# Mutating a nanobody against a Halomonas Fis family transcriptional regulator

The target is a Fis family transcriptional regulator from Halomonas, possibly just one domain of it.

Target sequence: MIAKKERGKMERRLTASLTHACEQAKPVLPGFSWLTHEADYQRFPESLVVTWVFDTHPNLANALKGDARQYIEDLTAEALAEAGLDVGDISRHLDFDSEEACQREHGGDWQRRLRTKPTRH

Starting nanobody, numbered sequentially rather than by an antibody scheme: DVQLVESGGGLVQPGGSLRLSCVASGFQFIIYIMGWVRQAPGKGLEWVSEIYSRGRSRYADSVKGRFAISRDNAKNTLYLQMNRLKPEDTAVYYCARGEVRSGKIDYAGQGTQVTVSS

The two are predicted to dock like this:
Amino acid sequence: MIAKKERGKMERRLTASLTHACEQAKPVLPGFSWLTHEADYQRFPESLVVTWVFDTHPNLANALKGDARQYIEDLTAEALAEAGLDVGDISRHLDFDSEEACQREHGGDWQRRLRTKPTRH
Amino acid sequence: DVQLVESGGGLVQPGGSLRLSCVASGFQFIIYIMGWVRQAPGKGLEWVSEIYSRGRSRYADSVKGRFAISRDNAKNTLYLQMNRLKPEDTAVYYCARGEVRSGKIDYAGQGTQVTVSS
Repeated sequence: MIAKKERGKMERRLTASLTHACEQAKPVLPGFSWLTHEADYQRFPESLVVTWVFDTHPNLANALKGDARQYIEDLTAEALAEAGLDVGDISRHLDFDSEEACQREHGGDWQRRLRTKPTRH
Repeated sequence: DVQLVESGGGLVQPGGSLRLSCVASGFQFIIYIMGWVRQAPGKGLEWVSEIYSRGRSRYADSVKGRFAISRDNAKNTLYLQMNRLKPEDTAVYYCARGEVRSGKIDYAGQGTQVTVSS
């Protein structure tokens, strides 16, 4: 749990550090498009999830193989640490998705798609 | 093939400084955690420092405040600035790829000798 007055500061720090991570990863990971985070500040940081979004399923599948997956984990952990968070198991705080899947399943409506994702960690 | 080539070692008096370099080739440098380990005569490997792709760094307590790790991702080069050197810092220093602190090292260089003696 995080105090209400500190939630805005934490959100700004997370947004800033994750934006920097996103910018570094775009030229490195084929098909990577953007990332976003969601958190329930009443269950923080356990509820925090960072979703990495790729353009297509094949590019997403390739990124989850080998060294690219480890890079995503390391870069996300680094971004969280910059925001003042040291999480134990970064994999509990990651999710992956694609524009292709969102288009097929939700007509491209990311707000709807993200709302249906579980936040348990 | 993955190669890590260290340089910059030498003999230095206590209180002196050295800067180690490690030039990497054969892999995409930016995506890896990089680090330094050292081996003193007759001892096992000791973790010294590691650095993430965006520059977040961690240090062993024995070197914190005296050593500074850095990386130049455009030049595929890892550095270790060593200040206020002590006789206890005498070792072969190895450039390593991977989660160096946790022992998940997948490649290491040939090493460069650092000797701190009066």

Every structure and every gain or loss in binding described here is computed, not measured.

## Step 1: Ile31→Met

With Ile31→Met in place, the nanobody is predicted to bind far more tightly than the starting design. In the binder's first loop, CDR1, Ile31 rests against the target's Asp67 and Tyr71. Methionine keeps both and also reaches target Val28 and Ala68, probably because its longer, unbranched chain fits further across these helices. Elsewhere, binder Ser53 gains a backbone hydrogen bond to target Glu78. This variant becomes the parent, the best design so far, on which further mutations are made.

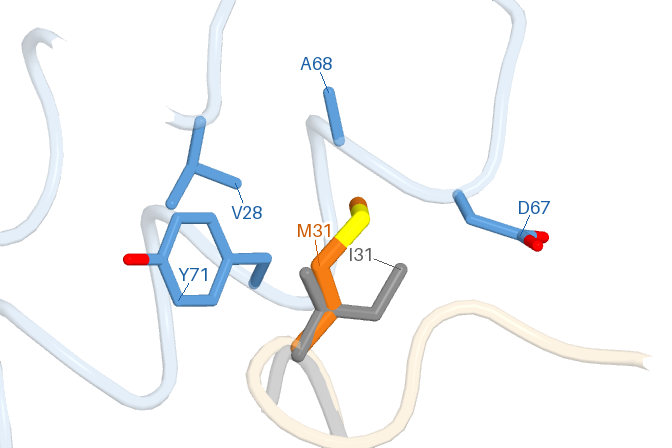
Ile31→Met, with the old side chain in gray, the new one in orange, and target Val28, Asp67, Ala68 and Tyr71 in blue. In every panel, a dashed line is a polar contact in that particular model; some don't hold up in repeat predictions, and the text doesn't count them.

## Step 2: Tyr52→Gly/Ser53→Thr

The predicted verdict on Tyr52→Gly/Ser53→Thr is much worse binding. In the parent's CDR2, Tyr52 lies against target Glu78, and Ser53 makes a backbone hydrogen bond to the same residue. The variant cannot be placed reliably on the target. Losing the ring or adding a branch at 53 could each be responsible, and neither mutation is kept.

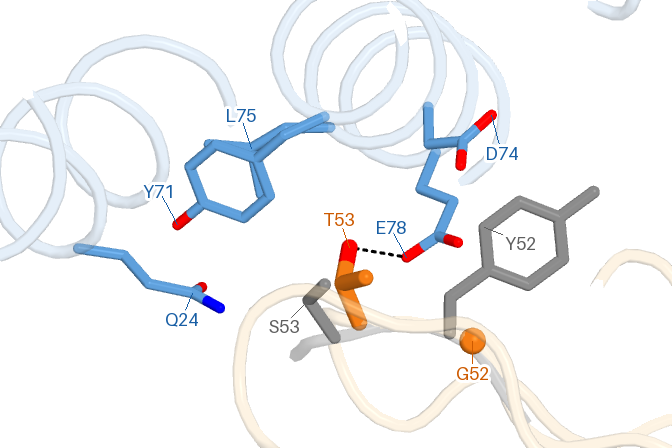
Tyr52→Gly/Ser53→Thr beside target Gln24, Tyr71, Asp74, Leu75 and Glu78.

## Step 3: Ile30→Tyr

What Ile30→Tyr produces is far weaker predicted binding. Binder Ile30 sits against the target's Gln24 and Val28, whereas the tyrosine variant has no dependable binding geometry. The ring may be too bulky for this spot, although there are no new contacts to check that against. The parent stands.

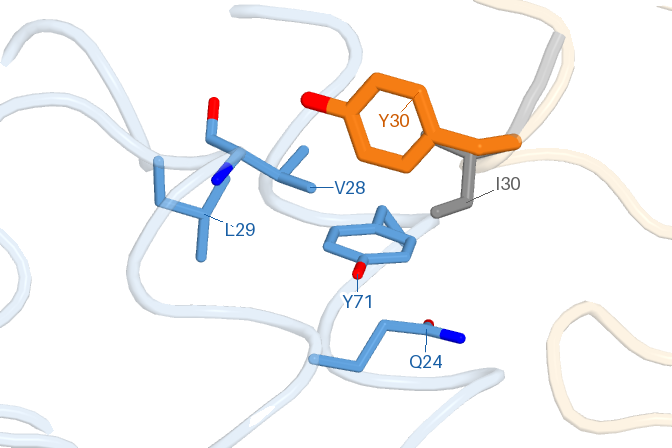
Ile30→Tyr overlaid on the parent's pose, with target Gln24, Val28, Leu29 and Tyr71.

## Step 4: Tyr52→Trp/Arg54→Met

For Tyr52→Trp/Arg54→Met, modelled binding improves relative to the parent. The binder's Trp52 spans target Asp74 and Glu78, where the parent's tyrosine touches only Glu78.

At binder position 54, methionine gives up arginine's hydrogen bond to target His20, its salt bridge with Glu82 and its contact with Gln24. It retains the packing against His20, Leu75 and Glu78 and the backbone bond to Glu78, while adding Ala21 and Ala79. Those alanines and the leucine offer a nonpolar surface that plausibly suits methionine, but the gain belongs to the pair of mutations. Both are carried forward.

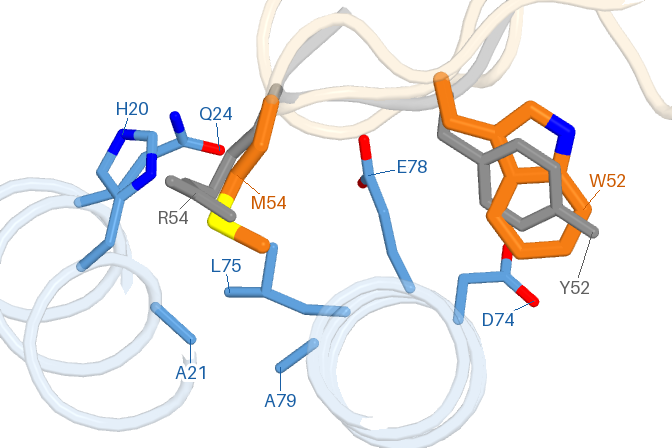
Tyr52→Trp/Arg54→Met among target His20, Ala21, Gln24, Asp74, Leu75, Glu78 and Ala79.

## Step 5: Tyr32→Phe

Once Tyr32→Phe is made, the nanobody is expected to hold the target more tightly. Binder Tyr32 hydrogen bonds to target Asp67, while phenylalanine, lacking the hydroxyl, simply leans against it. An interface hydrogen bond has to repay the cost of stripping water from both partners, and this one may not. Phe32 joins the parent.

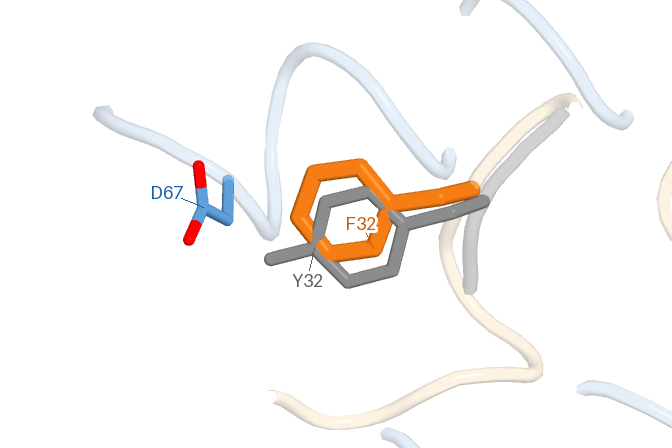
Tyr32→Phe next to target Asp67.

## Step 6: Met31→Gly/Ile33→Val

The computed verdict on Met31→Gly/Ile33→Val is a large loss of binding. The parent's Met31 covers target Val28, Asp67 and Tyr71, and its Ile33 meets target Asp74. With both shortened, no trustworthy complex emerges. Removing the methionine side chain is the likelier cause given step 1, but the two effects are not separated. The parent is retained.

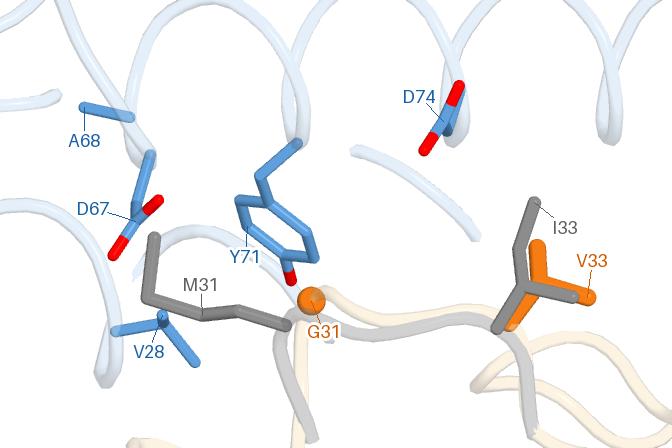
Met31→Gly/Ile33→Val overlaid on the parent's pose, with target Val28, Asp67, Ala68, Tyr71 and Asp74.

## Step 7: Trp52→Pro

Trp52→Pro produces much weaker modelled binding. Proline still touches target Glu78 but loses Asp74. Binder Ser53 and Met54 both lose their backbone hydrogen bonds to Glu78, and binder Ile30 comes away from target Gln24. Met54 picks up Gln24, and binder Arg58 forms a salt bridge with Glu78, but these do not compensate. Proline's constrained backbone probably distorts the loop, so the damage spreads beyond the missing indole. Trp52 stays.

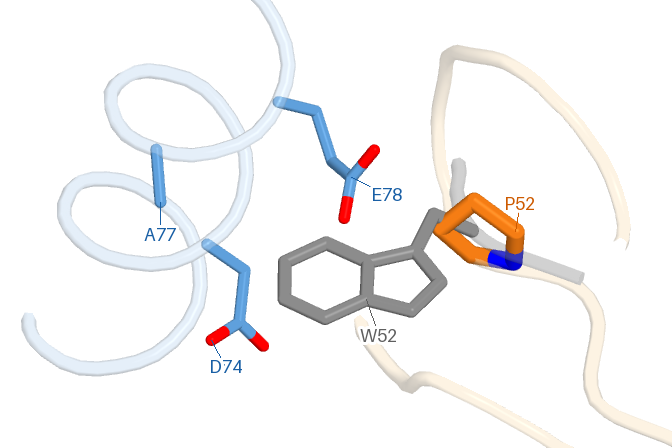
Trp52→Pro facing target Asp74, Ala77 and Glu78.

## Step 8: Ile33→Leu/Ser53→Asp

With Ile33→Leu/Ser53→Asp, predicted binding deteriorates sharply from the parent's. Binder Ile33 contacts target Asp74, and binder Ser53 makes backbone hydrogen bonds to target Gln24 and Glu78. The variant's placement is too uncertain to read contacts from. A new carboxylate near Asp74 and Glu78 could well be repelled, though leucine's different branching may also matter. Both mutations are dropped.

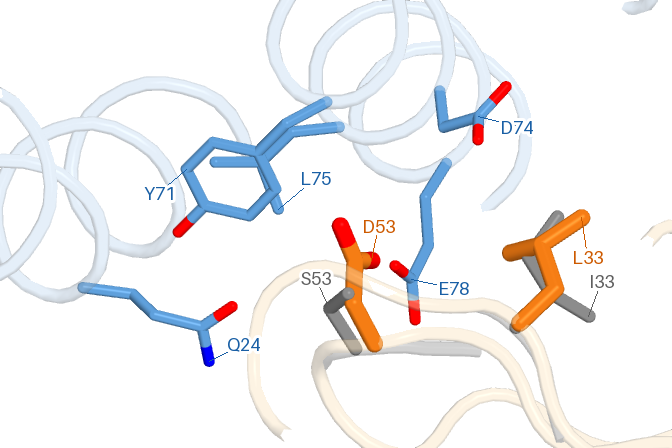
Ile33→Leu/Ser53→Asp overlaid on the parent's pose, with target Gln24, Tyr71, Asp74, Leu75 and Glu78.

## Step 9: Trp52→Phe/Met54→Arg

Carrying Trp52→Phe/Met54→Arg, the nanobody is predicted to bind more loosely. The smaller ring at 52 keeps target Glu78 but misses Asp74. Binder Arg54 recovers the hydrogen bond to target His20, the Glu82 salt bridge and the Gln24 contact, while losing Ala21 and Ala79. As in step 4, the Trp52 and Met54 pairing comes out ahead, suggesting that its packing outweighs those polar bonds. The parent is unchanged.

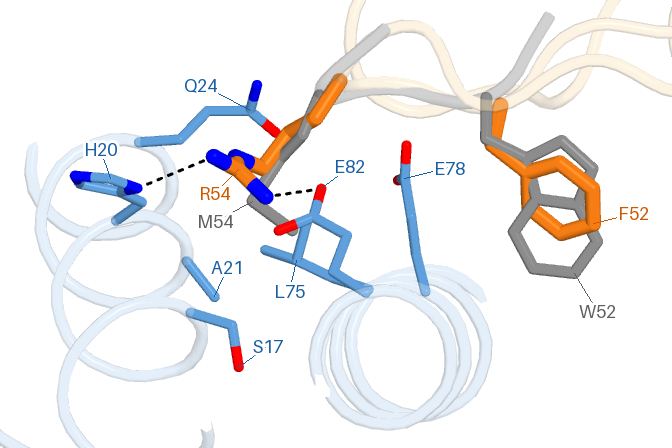
Trp52→Phe/Met54→Arg with target Ser17, His20, Ala21, Gln24, Leu75, Glu78 and Glu82.

## Step 10: Trp52→Tyr/Met54→Leu

The verdict on Trp52→Tyr/Met54→Leu is far poorer predicted binding. Tyrosine loses tryptophan's contact with target Asp74, while leucine keeps all of methionine's partners and adds target Gln24. The contacts do not explain so large a drop, and it cannot be assigned to either mutation alone. Neither is adopted.

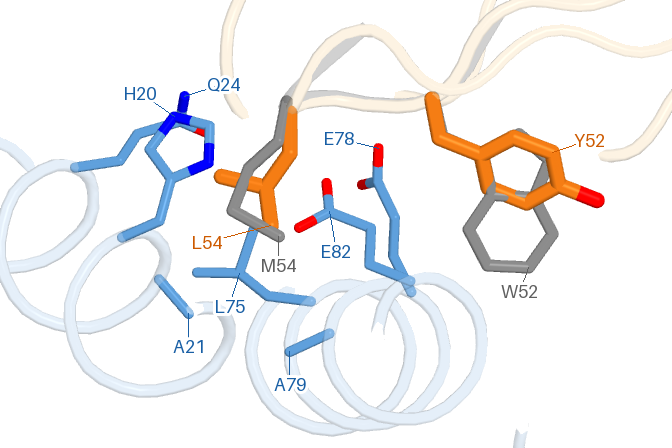
Trp52→Tyr/Met54→Leu with target His20, Ala21, Gln24, Leu75, Glu78, Ala79 and Glu82.

## Step 11: Met54→Tyr

What Met54→Tyr gives is a steep fall in computed binding. Binder Met54 nestles among target His20, Ala21, Leu75, Glu78 and Ala79, and the tyrosine variant finds no convincing position on the target. A rigid ring may not fit a site that a flexible chain can follow. Met54 remains.

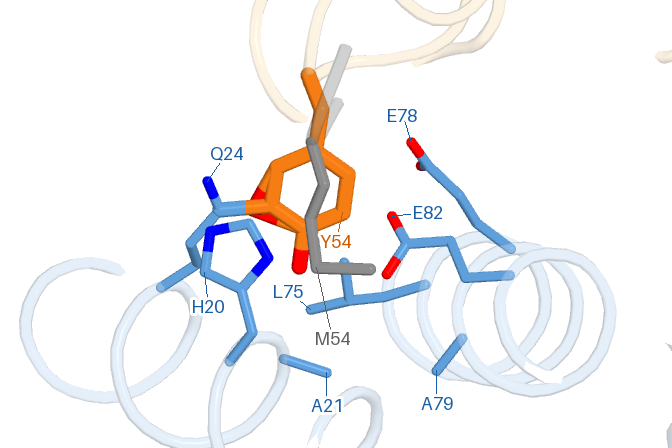
Met54→Tyr near target His20, Ala21, Gln24, Leu75, Glu78, Ala79 and Glu82.

## Step 12: Ile30→Tyr

For Ile30→Tyr, now made on the updated parent, expected binding declines. This time the contacts can be read: tyrosine keeps target Val28 but trades Gln24 for Tyr71. Binder Met54 gains Gln24, while binder Met31 loses Val28. The ring appears to compete with Met31 for the same patch, and the parent keeps Ile30.

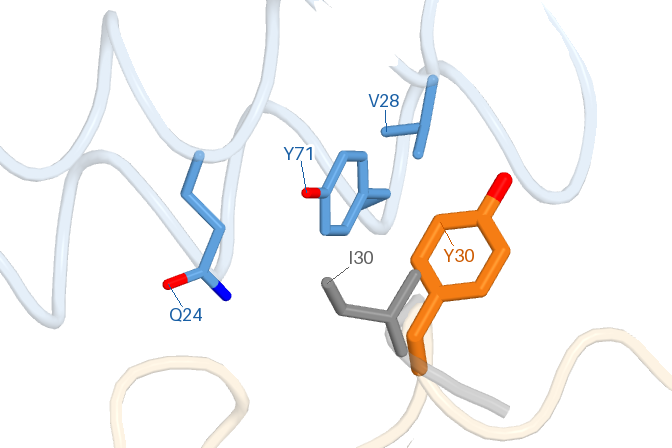
Ile30→Tyr beside target Gln24, Val28 and Tyr71.

## Step 13: Ile33→His

Once Ile33→His is introduced, the nanobody is modelled as binding far more loosely. Histidine touches target Asp74 as isoleucine does, but binder Trp52 loses its own contact with that residue. The more polar imidazole may disturb the tryptophan's seating, so keeping a contact does not make a mutation harmless. Ile33 is retained.

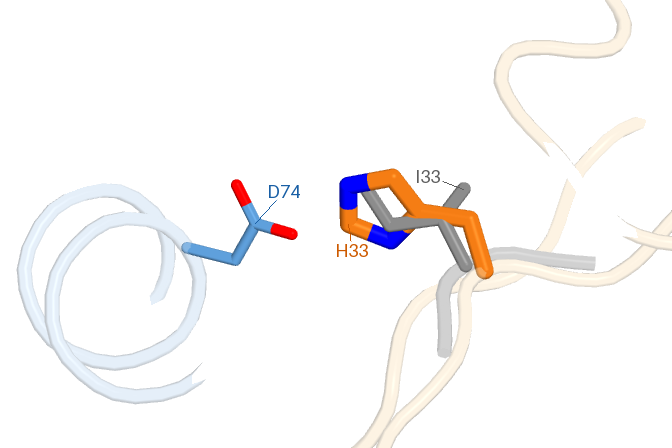
Ile33→His next to target Asp74.

## Step 14: Ile30→Trp/Arg56→Trp

The modelled verdict on Ile30→Trp/Arg56→Trp is worse binding. Binder Trp56 preserves arginine's backbone bond to target Glu78 and its packing against Glu78 and Ala81, and adds Glu82. It also removes a positive charge near those glutamates.

Binder Trp30 repeats the pattern of step 12: it touches target Val28 and Tyr71, while binder Met31 loses Val28 and Met54 gains target Gln24. That resemblance suggests crowding at 30, though position 56 may contribute. The parent stands.

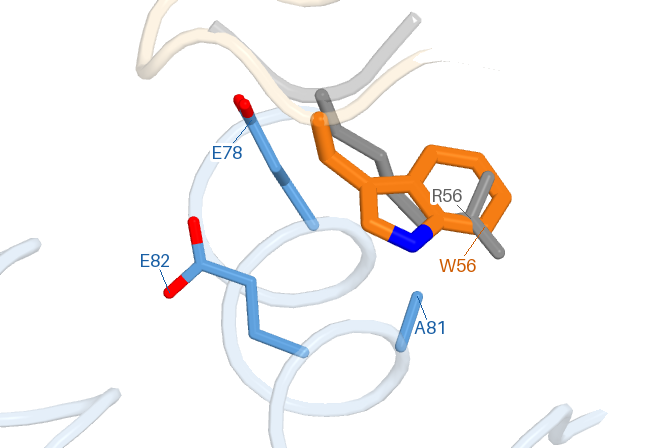
Arg56→Trp with target Glu78, Ala81 and Glu82.

## Step 15: Met54→Asp

Met54→Asp produces far weaker predicted binding, with no reliably docked structure. Aspartate is probably too short and polar to replace methionine against target Ala21, Leu75 and Ala79. It would also bring negative charge toward the target's Glu78 and Glu82. The mutation is discarded.

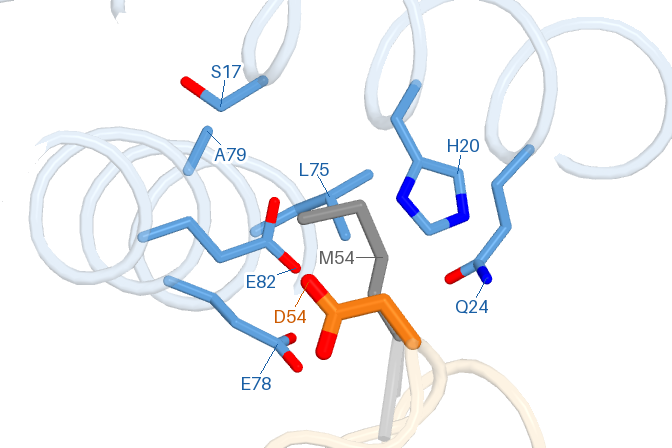
Met54→Asp overlaid on the parent's pose, with target Ser17, His20, Gln24, Leu75, Glu78, Ala79 and Glu82.

## Step 16: Phe32→Ile

With Phe32→Ile, computed binding falls below the parent's. Binder Phe32 rests on target Asp67, but isoleucine makes no lasting contact, presumably for lack of reach. Binder Glu99 is no longer close to the like-charged target Asp74, yet any relief from that is not enough. Phe32 stays.

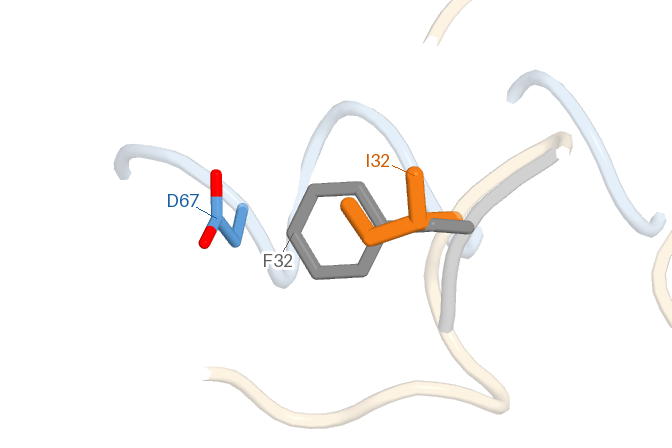
Phe32→Ile beside target Asp67.

## The best design and what the predictions favor

The best design is the parent from step 5, Ile31→Met/Tyr32→Phe/Tyr52→Trp/Arg54→Met. It is predicted to bind far better than the start, and its interface is modelled with confidence.

Final sequence: DVQLVESGGGLVQPGGSLRLSCVASGFQFIMFIMGWVRQAPGKGLEWVSEIWSMGRSRYADSVKGRFAISRDNAKNTLYLQMNRLKPEDTAVYYCARGEVRSGKIDYAGQGTQVTVSS

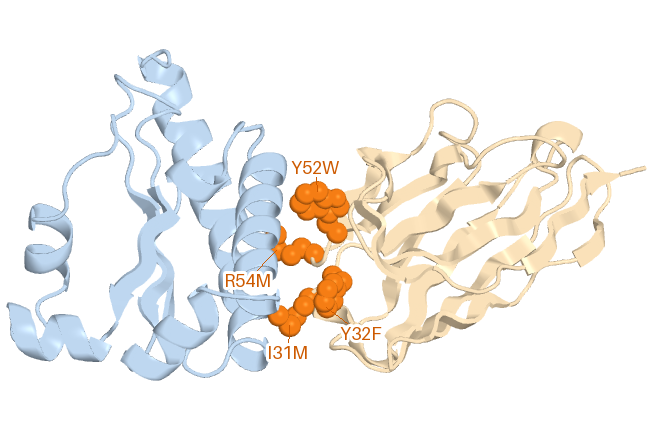
The final complex, with the target in pale blue, the binder in pale orange and side chains that differ from the start as orange spheres.

In the binder's CDR1, the predictions favor a long, flexible, nonpolar Met31 across target Val28, Asp67 and Tyr71. Around it they prefer a compact Ile30 on target Gln24 and Val28, a ring without a hydroxyl at 32 against Asp67, and Ile33 on Asp74.

In CDR2, they favor Trp52 and Met54 as a pair, with the broad ring over target Asp74 and Glu78 and the slender chain among His20, Ala21, Leu75 and Ala79. Binder residues 53 to 56 all make backbone hydrogen bonds to target Glu78, so the shape of this loop looks worth preserving.

The predictions argue against large rings at binder position 30, isoleucine at 32, histidine at 33, proline at 52, and tyrosine or aspartate at 54. Glycine at 31 or 52 and replacements for Ser53 also fare poorly, though only in combination with other mutations, as none is tried alone. Acidic as this target surface is, the modelled preference is for well-fitted nonpolar side chains on an undisturbed backbone over extra side-chain hydrogen bonds or salt bridges.